# Fitting a minibinder to a GNAT family acetyltransferase

A surface that mixes arginines, acidic side chains and a tryptophan poses a chemical problem: a binder must cover the nonpolar parts while compensating the charged groups for any water it displaces. Here that surface belongs to a GNAT family acetyltransferase from Pseudomonadota, and the binder is a two-helix minibinder of 63 residues. All structures are predictions, and every binding outcome comes from scoring their interfaces, with nothing measured.

Target sequence: MQLSHRPVQDSDLPALCEFSKNPTELMFWFPRAHFPLTPVQLQTAIAERRDSRVVVAGGRVVGFSNFCRWADEVYAIGHAVVDPAYRGQGVGRYLLKMMIERAFETHGAREVVLSCFNANVAGLLLYQTLGFTPYAIEERRSVADERVALIHLRLPRPRR

Starting binder: MEELKKLLNKLIAIFKIIFKIVDEDFFTGGKSGVPKEIIEKLEIIKSDLGIIINEIQDYLEKQ

A model of the two together, with the target as the first chain:
């Protein structure tokens, strides 16, 4: 499957809103959003974030992510999501590798961080294979008001 | 130009603090202990900070 990436466009937003079928799925990548996700909610997040990009397969938007910039040249990957119809086909790995490369090579990041809920097993396993290591865990409440863990992971800039 | 870079770094630090405060309130269902009126104003400030941080960073990268 041939994948590419580009900056997000307003015309992409309706498709991105359909990636999550329920509040729990939306929580995994956009926990501040209210289900159902709307283009306005995405537009607001895009404006507040940096370098929002989509992954494209065969003219279809199949993935999305962006950054927050923190102090000391730390970049946080956020809003990372894959179209559920394209799960298990390497889109998530492509998306994360592309964002990591952009953080280090385009933005000069010293370190990349991200956060992942404990129930997102696929995400945790992917991040581990990309070299992220956990450094903190925080308690959160899910949309169903259950105790969940938010796991914080980091990836420092590789030495030459 | 150095003053703008110093400002940018301070805004980024403030943004993270506000981000954590409003997130904590959101994920506790409004039970962070911070009054709702303050949270609402902090949400507005967070949004505007995110936008101006990006604008300053874009401007500096063009120089």
């Amino acid at each position: 499957m041939q994948l590419s990436h580009r900056p997000v466009q307003d015309s992409d937003l309706p498709a991105l809103c359909e990636f999550s079928k329920n509040p729990t799925e939306l929580m995994f990548w956009f926990p501040r959003a209210h289900f159902p996700l709307t283009p306005v909610q995405l537009q607001t997040a895009i404006a507040e974030r940096r370098d929002s990009r989509v992954v494209v397969a065969g003219g279809r938007v199949v993935g999305f992510s962006n950054f927050c910039r923190w102090a000391d040249e730390v970049y946080a990957i956020g809003h990372a999501v894959v179209d559920p119809a394209y799960r298990g086909q390497g889109v998530g790995r492509y998306l994360l590798k592309m964002m990591i490369e952009r953080a280090f090579e385009t933005h000069g990041a010293r370190e990349v961080v991200l956060s992942c809920f404990n129930a997102n097993v696929a995400g945790l396993l992917l991040y581990q294979t990309l070299g992220f290591t956990p450094y903190a865990i925080e308690e959160r409440r899910s949309v169903a008001d259950e105790r969940v863990a938010l796991i914080h992971l980091r990836l420092p800039r590789p030495r030459r | 130009m150095e003053e703008l870079k110093k400002l940018l770094n301070k805004l980024i630090a403030i943004f993270k603090i506000i981000f954590k405060i409003v997130d904590e309130d959101f994920f506790t269902g409004g039970k962070s202990g911070v009054p709702k009126e303050i949270i609402e104003k902090l949400e507005i400030i967070k949004s505007d900070l995110g936008i101006i941080i990006n604008e300053i960073q874009d401007y500096l990268e063009k120089q």

Each design mutates the best design so far, initially the starting binder, and is compared with it. Mutated positions always belong to the binder.

## Aromatic and polar contacts across both helices

Problem: What happens with F to M at position 15, F to Y at position 27 and N to D at position 54?

Solution: Predicted affinity decreases sharply. Originally, F15 and F27 on helix 1 lie against target W70 and target P31, R32 and R140, respectively, while N54 on helix 2 hydrogen-bonds to the target backbone at A47 and R49. The mutant cannot be placed reliably, so no single cause emerges.

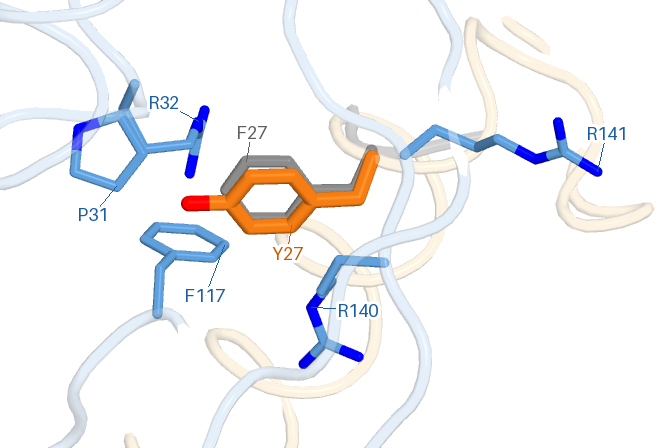
F to Y at position 27, overlaid on the earlier pose, with the old side chain gray, the new one orange and target residues, including P31, R32 and R140, blue. Each close-up shows one of several predicted models, with close polar atoms joined by dashes; the discussion ignores those that don't recur across predictions.

Problem: How does the binder fare with F to Y at positions 15 and 27, plus N to Y at position 54?

Solution: It is a much poorer predicted binder, with no dependable pose. Both phenylalanine rings gain hydroxyls, and a bulky ring replaces the amide that reaches the target backbone. Crowding is plausible but unconfirmed.

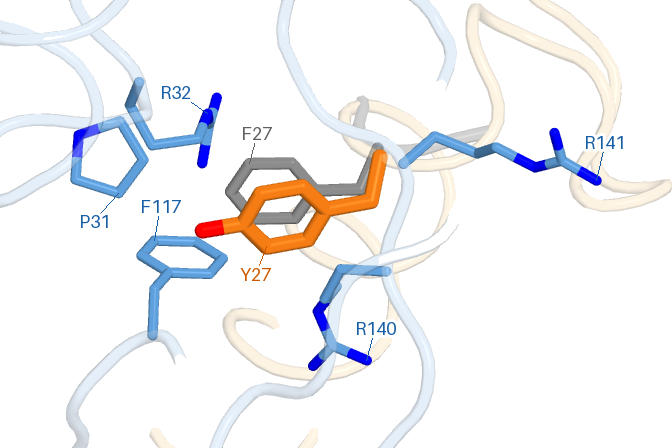
F to Y at position 27, overlaid on the earlier pose near target P31, R32 and R140.

Problem: What does K to L at position 46, on helix 2, do alone?

Solution: The mutation is predicted to be strongly deleterious. K46 sits near the like charge of target R32 but forms a salt bridge with target E48. Leucine yields no trustworthy pose, suggesting that the attraction matters more than the repulsion.

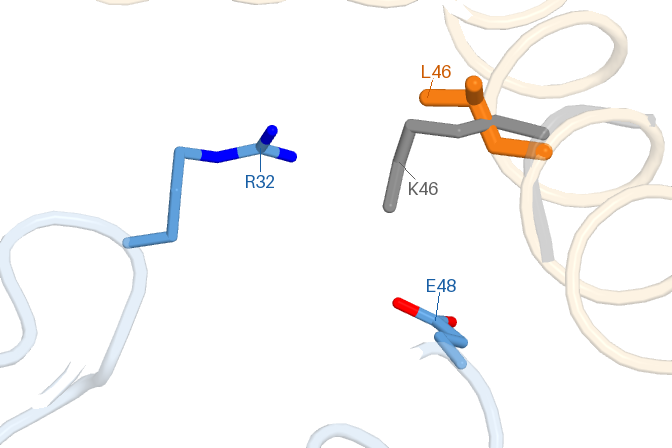
K to L at position 46, overlaid on the earlier pose beside target R32 and E48.

Problem: What follows from F to S at position 15, F to A at position 26 and E to Q at position 43?

Solution: Predicted binding is greatly reduced, and the binder's placement becomes uncertain. The mutations remove the rings resting on target W70 and R32, along with the charge that pairs E43 with that arginine. Any of these losses could contribute.

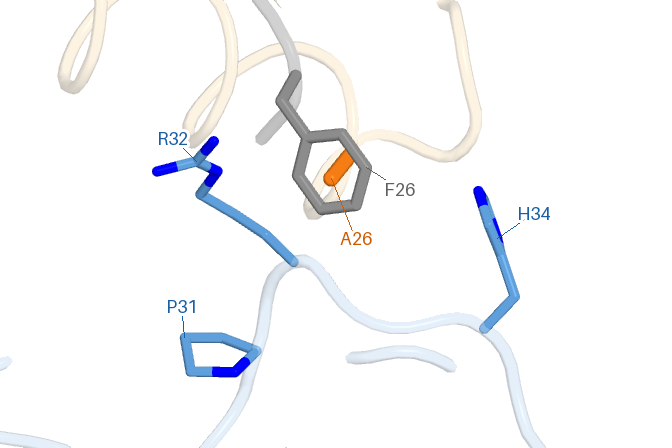
F to A at position 26, with target P31, R32 and H34.

## Around the tryptophan loop

Problem: What is the effect of I to S at position 12, on helix 1?

Solution: Predicted affinity increases greatly, and this becomes the best design so far. Isoleucine contacts target R69, W70 and A71; serine still touches W70 and A71 and hydrogen-bonds to R69. Binder L8 now reaches target R69, while binder N9 meets target A71 and hydrogen-bonds to the backbone of D72. A small polar side chain may let the helix settle closer to this loop.

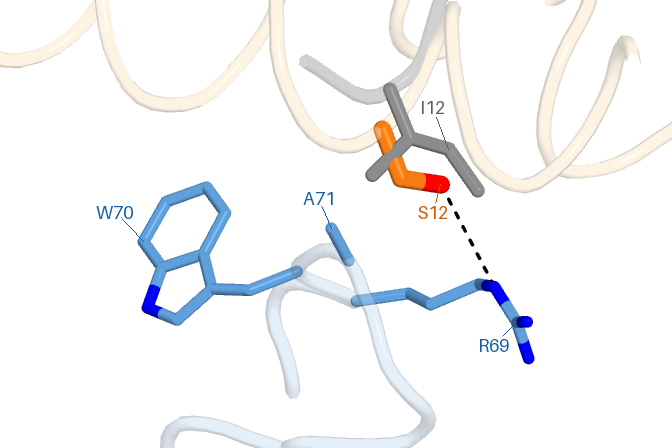
I to S at position 12, with target R69, W70 and A71.

Problem: With S12 carried forward, what comes of L to K at position 8, F to Y at position 15 and E to K at position 43?

Solution: The design is far inferior by the score and lacks a reliable pose. L8 touches target R69 and E43 pairs with target R32, so both lysines could face repulsion. The added hydroxyl near target W70 cannot be judged separately.

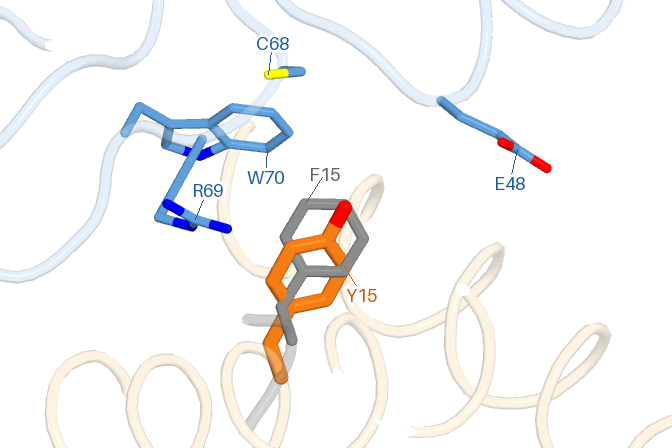
F to Y at position 15, with target E48, C68, R69 and W70.

Problem: How does N to L at position 54 affect the prediction?

Solution: Predicted binding is severely reduced, leaving the complex poorly defined. N54 hydrogen-bonds to the target backbone at A47 and R49. Leucine is similar in size, but its side chain cannot hydrogen-bond, so the amide probably matters.

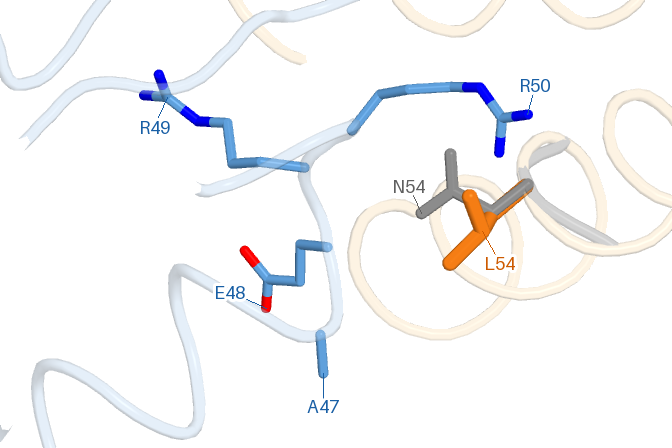
N to L at position 54, overlaid on the earlier pose near target A47, R49 and R50.

Problem: What about a charge reversal, K to E at position 16?

Solution: Predicted affinity decreases steeply. Lysine lies against target W70, whereas glutamate touches target A71 and forms a salt bridge with R69. Binder F19, F26 and I53 gain contacts, but L8 and N9 lose theirs. The new ion pair apparently comes with a less favorable overall fit.

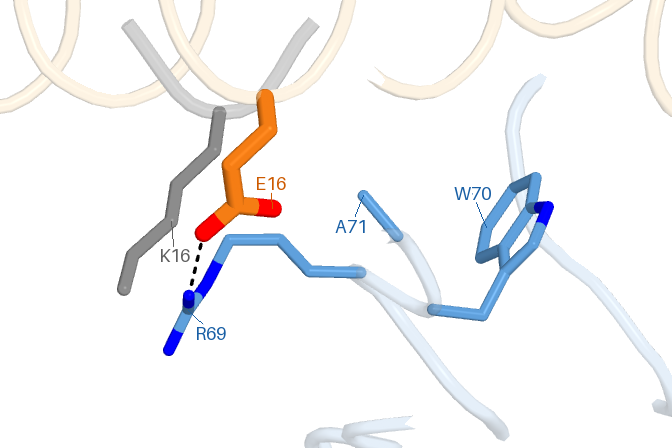
K to E at position 16, with target R69, W70 and A71.

Problem: What results from S to F at position 12, F to W at position 19 and Q to D at position 57?

Solution: This is a far poorer predicted binder. F12 spreads across the target loop without serine's hydrogen bond to R69, and binder L8 and N9 lose contacts. W19 keeps the same neighbors, while D57 trades hydrogen bonds with target R50 and Y75 for salt bridges with R50 and R69. Bulk at position 12 is one possible cause.

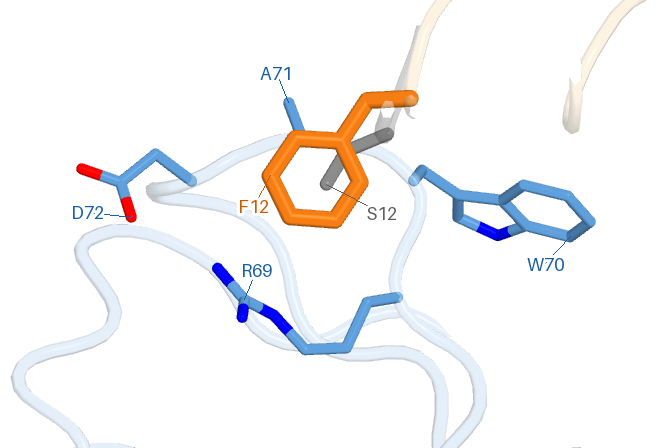
S to F at position 12, with target R69, W70, A71 and D72.

## Along helix 1

Problem: How do S to T at position 12, F to I at position 26 and F to D at position 27 combine?

Solution: Together they are predicted to be highly deleterious. T12 lacks the hydrogen bond to target R69, and binder N9 loses its hold on the loop. I26 still touches target R32. D27 gains a salt bridge to target R140 and a backbone hydrogen bond with R141, but leaves P31. The polar gains seemingly cannot offset the losses.

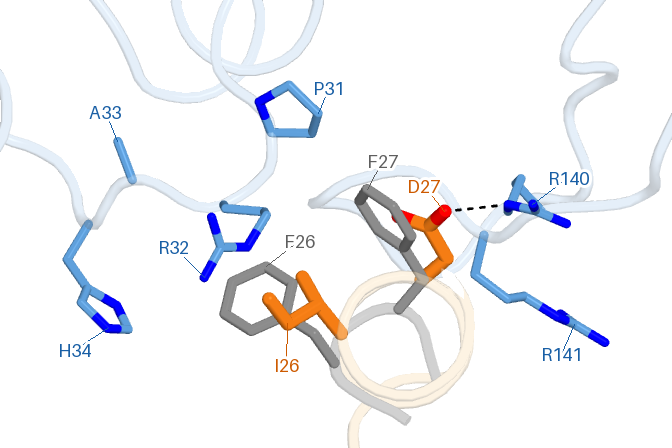
F to D at position 27 and F to I at position 26, with target P31, R32, R140 and R141.

Problem: What happens with F to N at position 26, E to N at position 43 and E to Q at position 61?

Solution: Predicted binding is much reduced, and no convincing pose emerges. Neutral amides replace both the ring and the acid engaging target R32, as well as the acid paired with target R50. Both arginines may be left poorly matched.

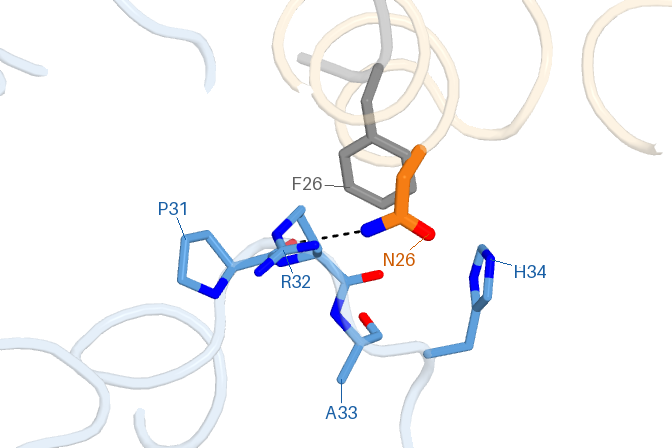
F to N at position 26, with target P31, R32, A33 and H34.

Problem: What does F to Y at position 27 do by itself?

Solution: Predicted binding is essentially unchanged, and F27 stays. Either ring rests on target P31 and R140, so the hydroxyl seems tolerated. The earlier designs containing this mutation therefore probably suffer from their changes at position 15, position 54 or both.

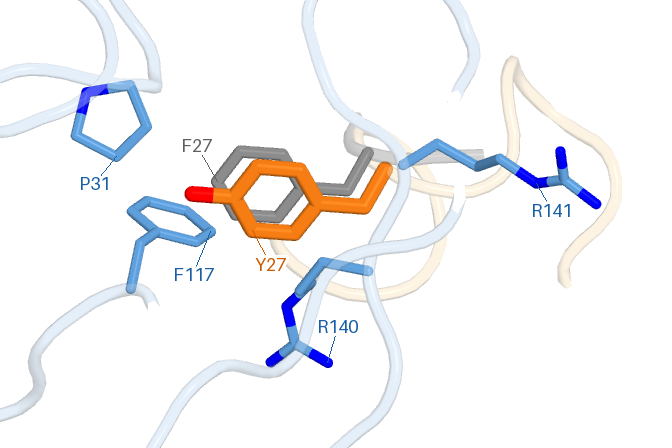
F to Y at position 27, with target P31, F117, R140 and R141.

Problem: And what does S to F at position 12 do by itself?

Solution: Predicted affinity decreases greatly. Phenylalanine touches target W70 and A71 but cannot hydrogen-bond to R69. Binder L8 and N9 again lose contacts, despite gains elsewhere, including a salt bridge from binder K16 to target D72. This supports the inference that position 12 favors a small residue.

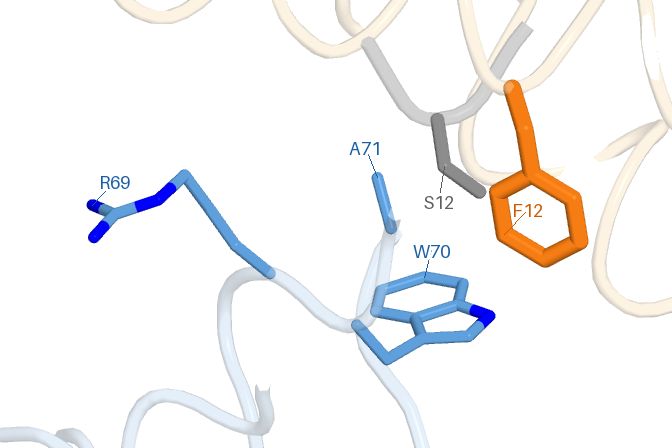
S to F at position 12, with target R69, W70 and A71.

## Helix 2 and its neighbors

Problem: What follows from L to E at position 8, S to R at position 47 and Q to Y at position 57?

Solution: Predicted binding is improved, making this the best design so far. Position 8 exchanges packing against target R69 for a salt bridge with R50. Position 47 gives up a hydrogen bond to target E48 and leans on T44. Y57 loses glutamine's hydrogen bonds to target R50 and Y75, but lies against R50 and H107 and hydrogen-bonds to the histidine.

Meanwhile, binder S12 now hydrogen-bonds to target W70, and binder N9 loses its loop contacts, which are evidently dispensable. An acid and a ring plausibly suit the charged, flat end of target R50, although no mutation can be credited individually.

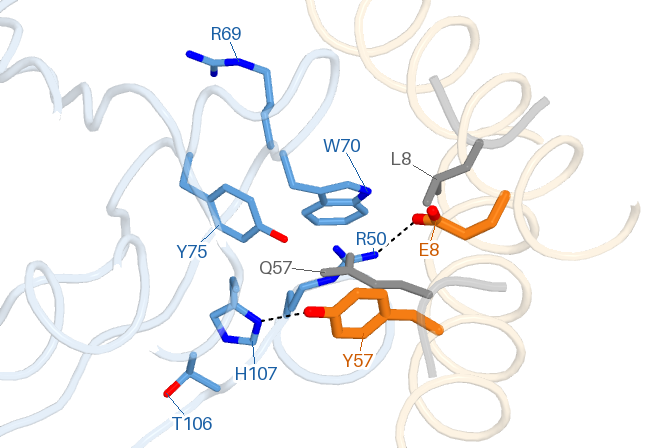
Q to Y at position 57 and L to E at position 8, with target R50, R69, Y75 and H107.

Problem: With E8, S12, R47 and Y57 carried forward, what comes of F to Y at position 26, R to N at position 47 and N to E at position 54?

Solution: By the score, the design is far inferior, and its pose is unresolved. Beforehand, F26 touches target R32, R47 touches target T44, and N54 hydrogen-bonds to target R50 and the backbone of R49. Glutamate's inability to donate a side-chain hydrogen bond may contribute.

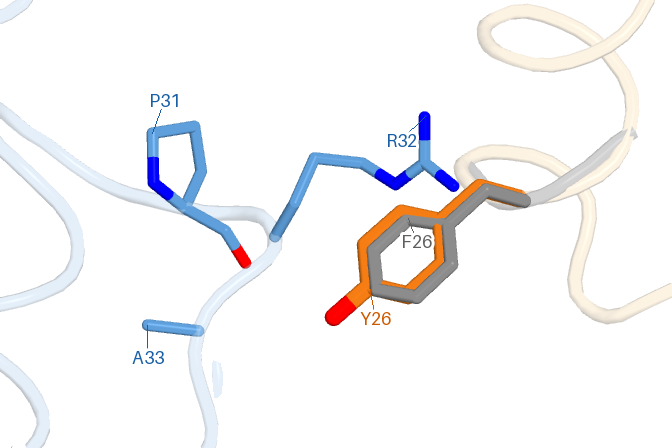
F to Y at position 26, overlaid on the earlier pose near target P31, R32 and A33.

Problem: How does the binder respond to S to W at position 12, F to K at position 19 and R to S at position 47?

Solution: It becomes a much poorer predicted binder. W12 touches the loop without serine's hydrogen bond, and binder F15 loses target W70. K19 finds no lasting partner where phenylalanine meets target C68 and R69, while S47 regains its bond to target E48. Crowding at position 12 and lost packing at 19 are both plausible causes.

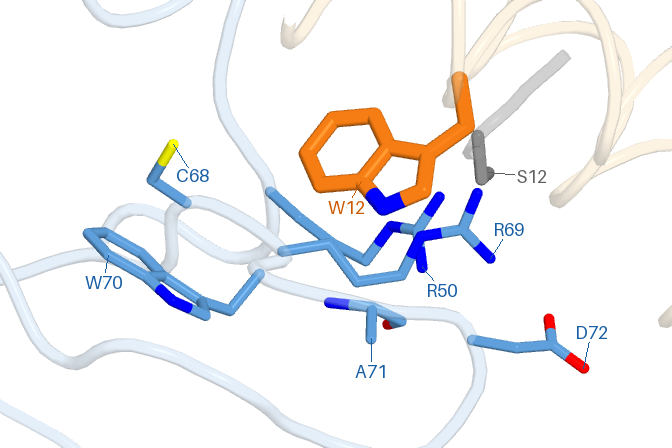
S to W at position 12, with target R69, W70, A71 and their neighbors.

Problem: What results from K to N at position 46, I to M at position 51 and Y to E at position 57?

Solution: A large decrease in predicted affinity follows, with no credible placement. The design removes the charge paired with target E48, alters the side chain on target A47 and deletes the ring against target R50 and H107. Their effects cannot be separated.

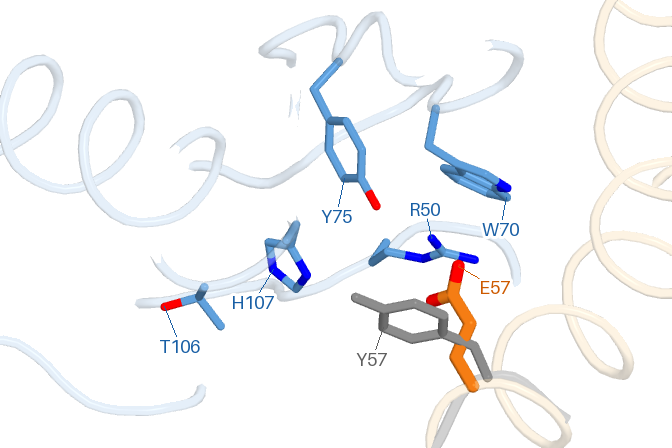
Y to E at position 57, overlaid on the earlier pose near target R50, Y75 and H107.

Problem: What about F to Q at position 15, K to N at position 46 and I to V at position 51?

Solution: The combination is predicted to be strongly deleterious, and its geometry is uncertain. Packing against target W70 and A47 may weaken. As with leucine at position 46, losing the salt bridge to target E48 is also a reasonable suspect.

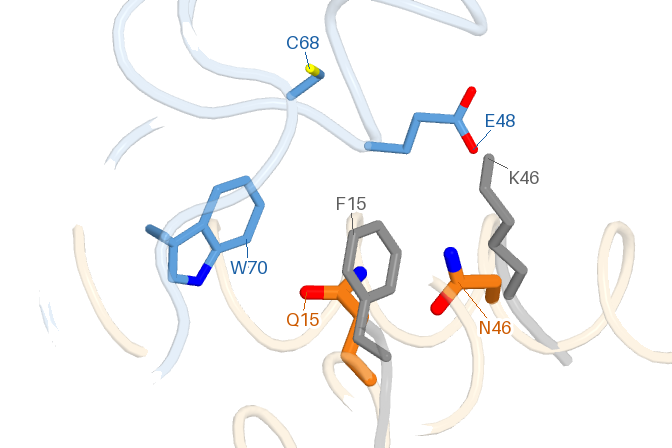
F to Q at position 15 and K to N at position 46, with target E48, C68 and W70.

Problem: What is the effect of R to N at position 47, G to N at position 50 and N to A at position 54?

Solution: Predicted binding is sharply reduced. R47 rests on target T44, and G50 only grazes target A47 and E48, where a side chain might not fit. Alanine also removes the hydrogen-bonding amide of N54. Without a reliable pose, these explanations remain tentative.

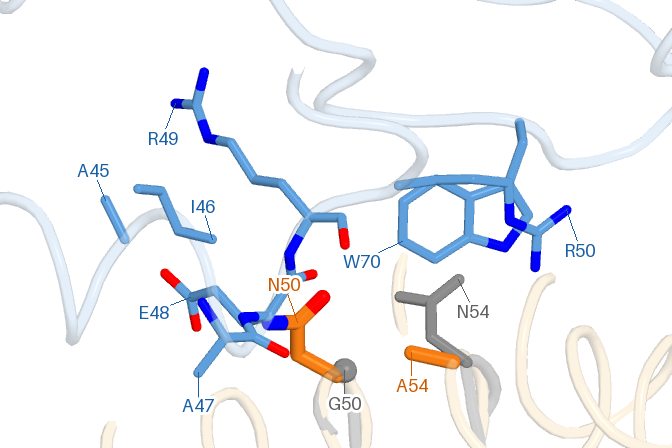
G to N at position 50 and N to A at position 54, overlaid on the earlier pose near target A47, E48, R49 and R50.

## The whole interface

The best design overall combines I to S at position 12, L to E at position 8, S to R at position 47 and Q to Y at position 57. It is a far better predicted binder than the start, with a confidently modelled interface.

Final binder: MEELKKLENKLSAIFKIIFKIVDEDFFTGGKSGVPKEIIEKLEIIKRDLGIIINEIYDYLEKQ

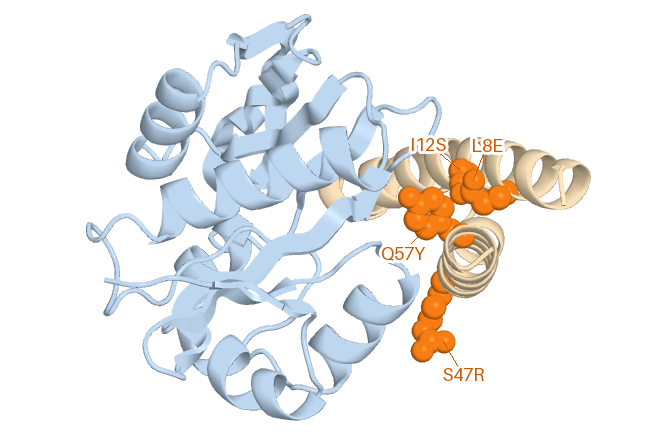
The final complex, with the target pale blue, the binder pale orange and side chains that differ from the start as orange spheres.

At the target's W70 loop, the predictions favor a small, hydrogen-bonding serine at binder position 12 and lysine over glutamate at 16. On helix 2, they favor a positive charge at 46, facing target E48, and an amide at 54, facing the target backbone. Single mutations support each of these preferences, and show that phenylalanine and tyrosine serve about equally at 27.

Evidence elsewhere comes from combined mutations and is less specific. The favored design places F15 and F19 against the target stretch from C68 to W70, surrounds target R32 with binder D23, F26, F27 and E43, and meets target R50 with binder E8 and Y57. Binder R47 and I51 cover target T44 and A47.

The predictions discourage bulk at position 12, leucine at 46 or 54, and combinations that strip away the aromatic contacts or point lysines at target arginines. A new salt bridge does not ensure higher predicted affinity, so it is best judged alongside the packing and hydrogen bonds that change with it.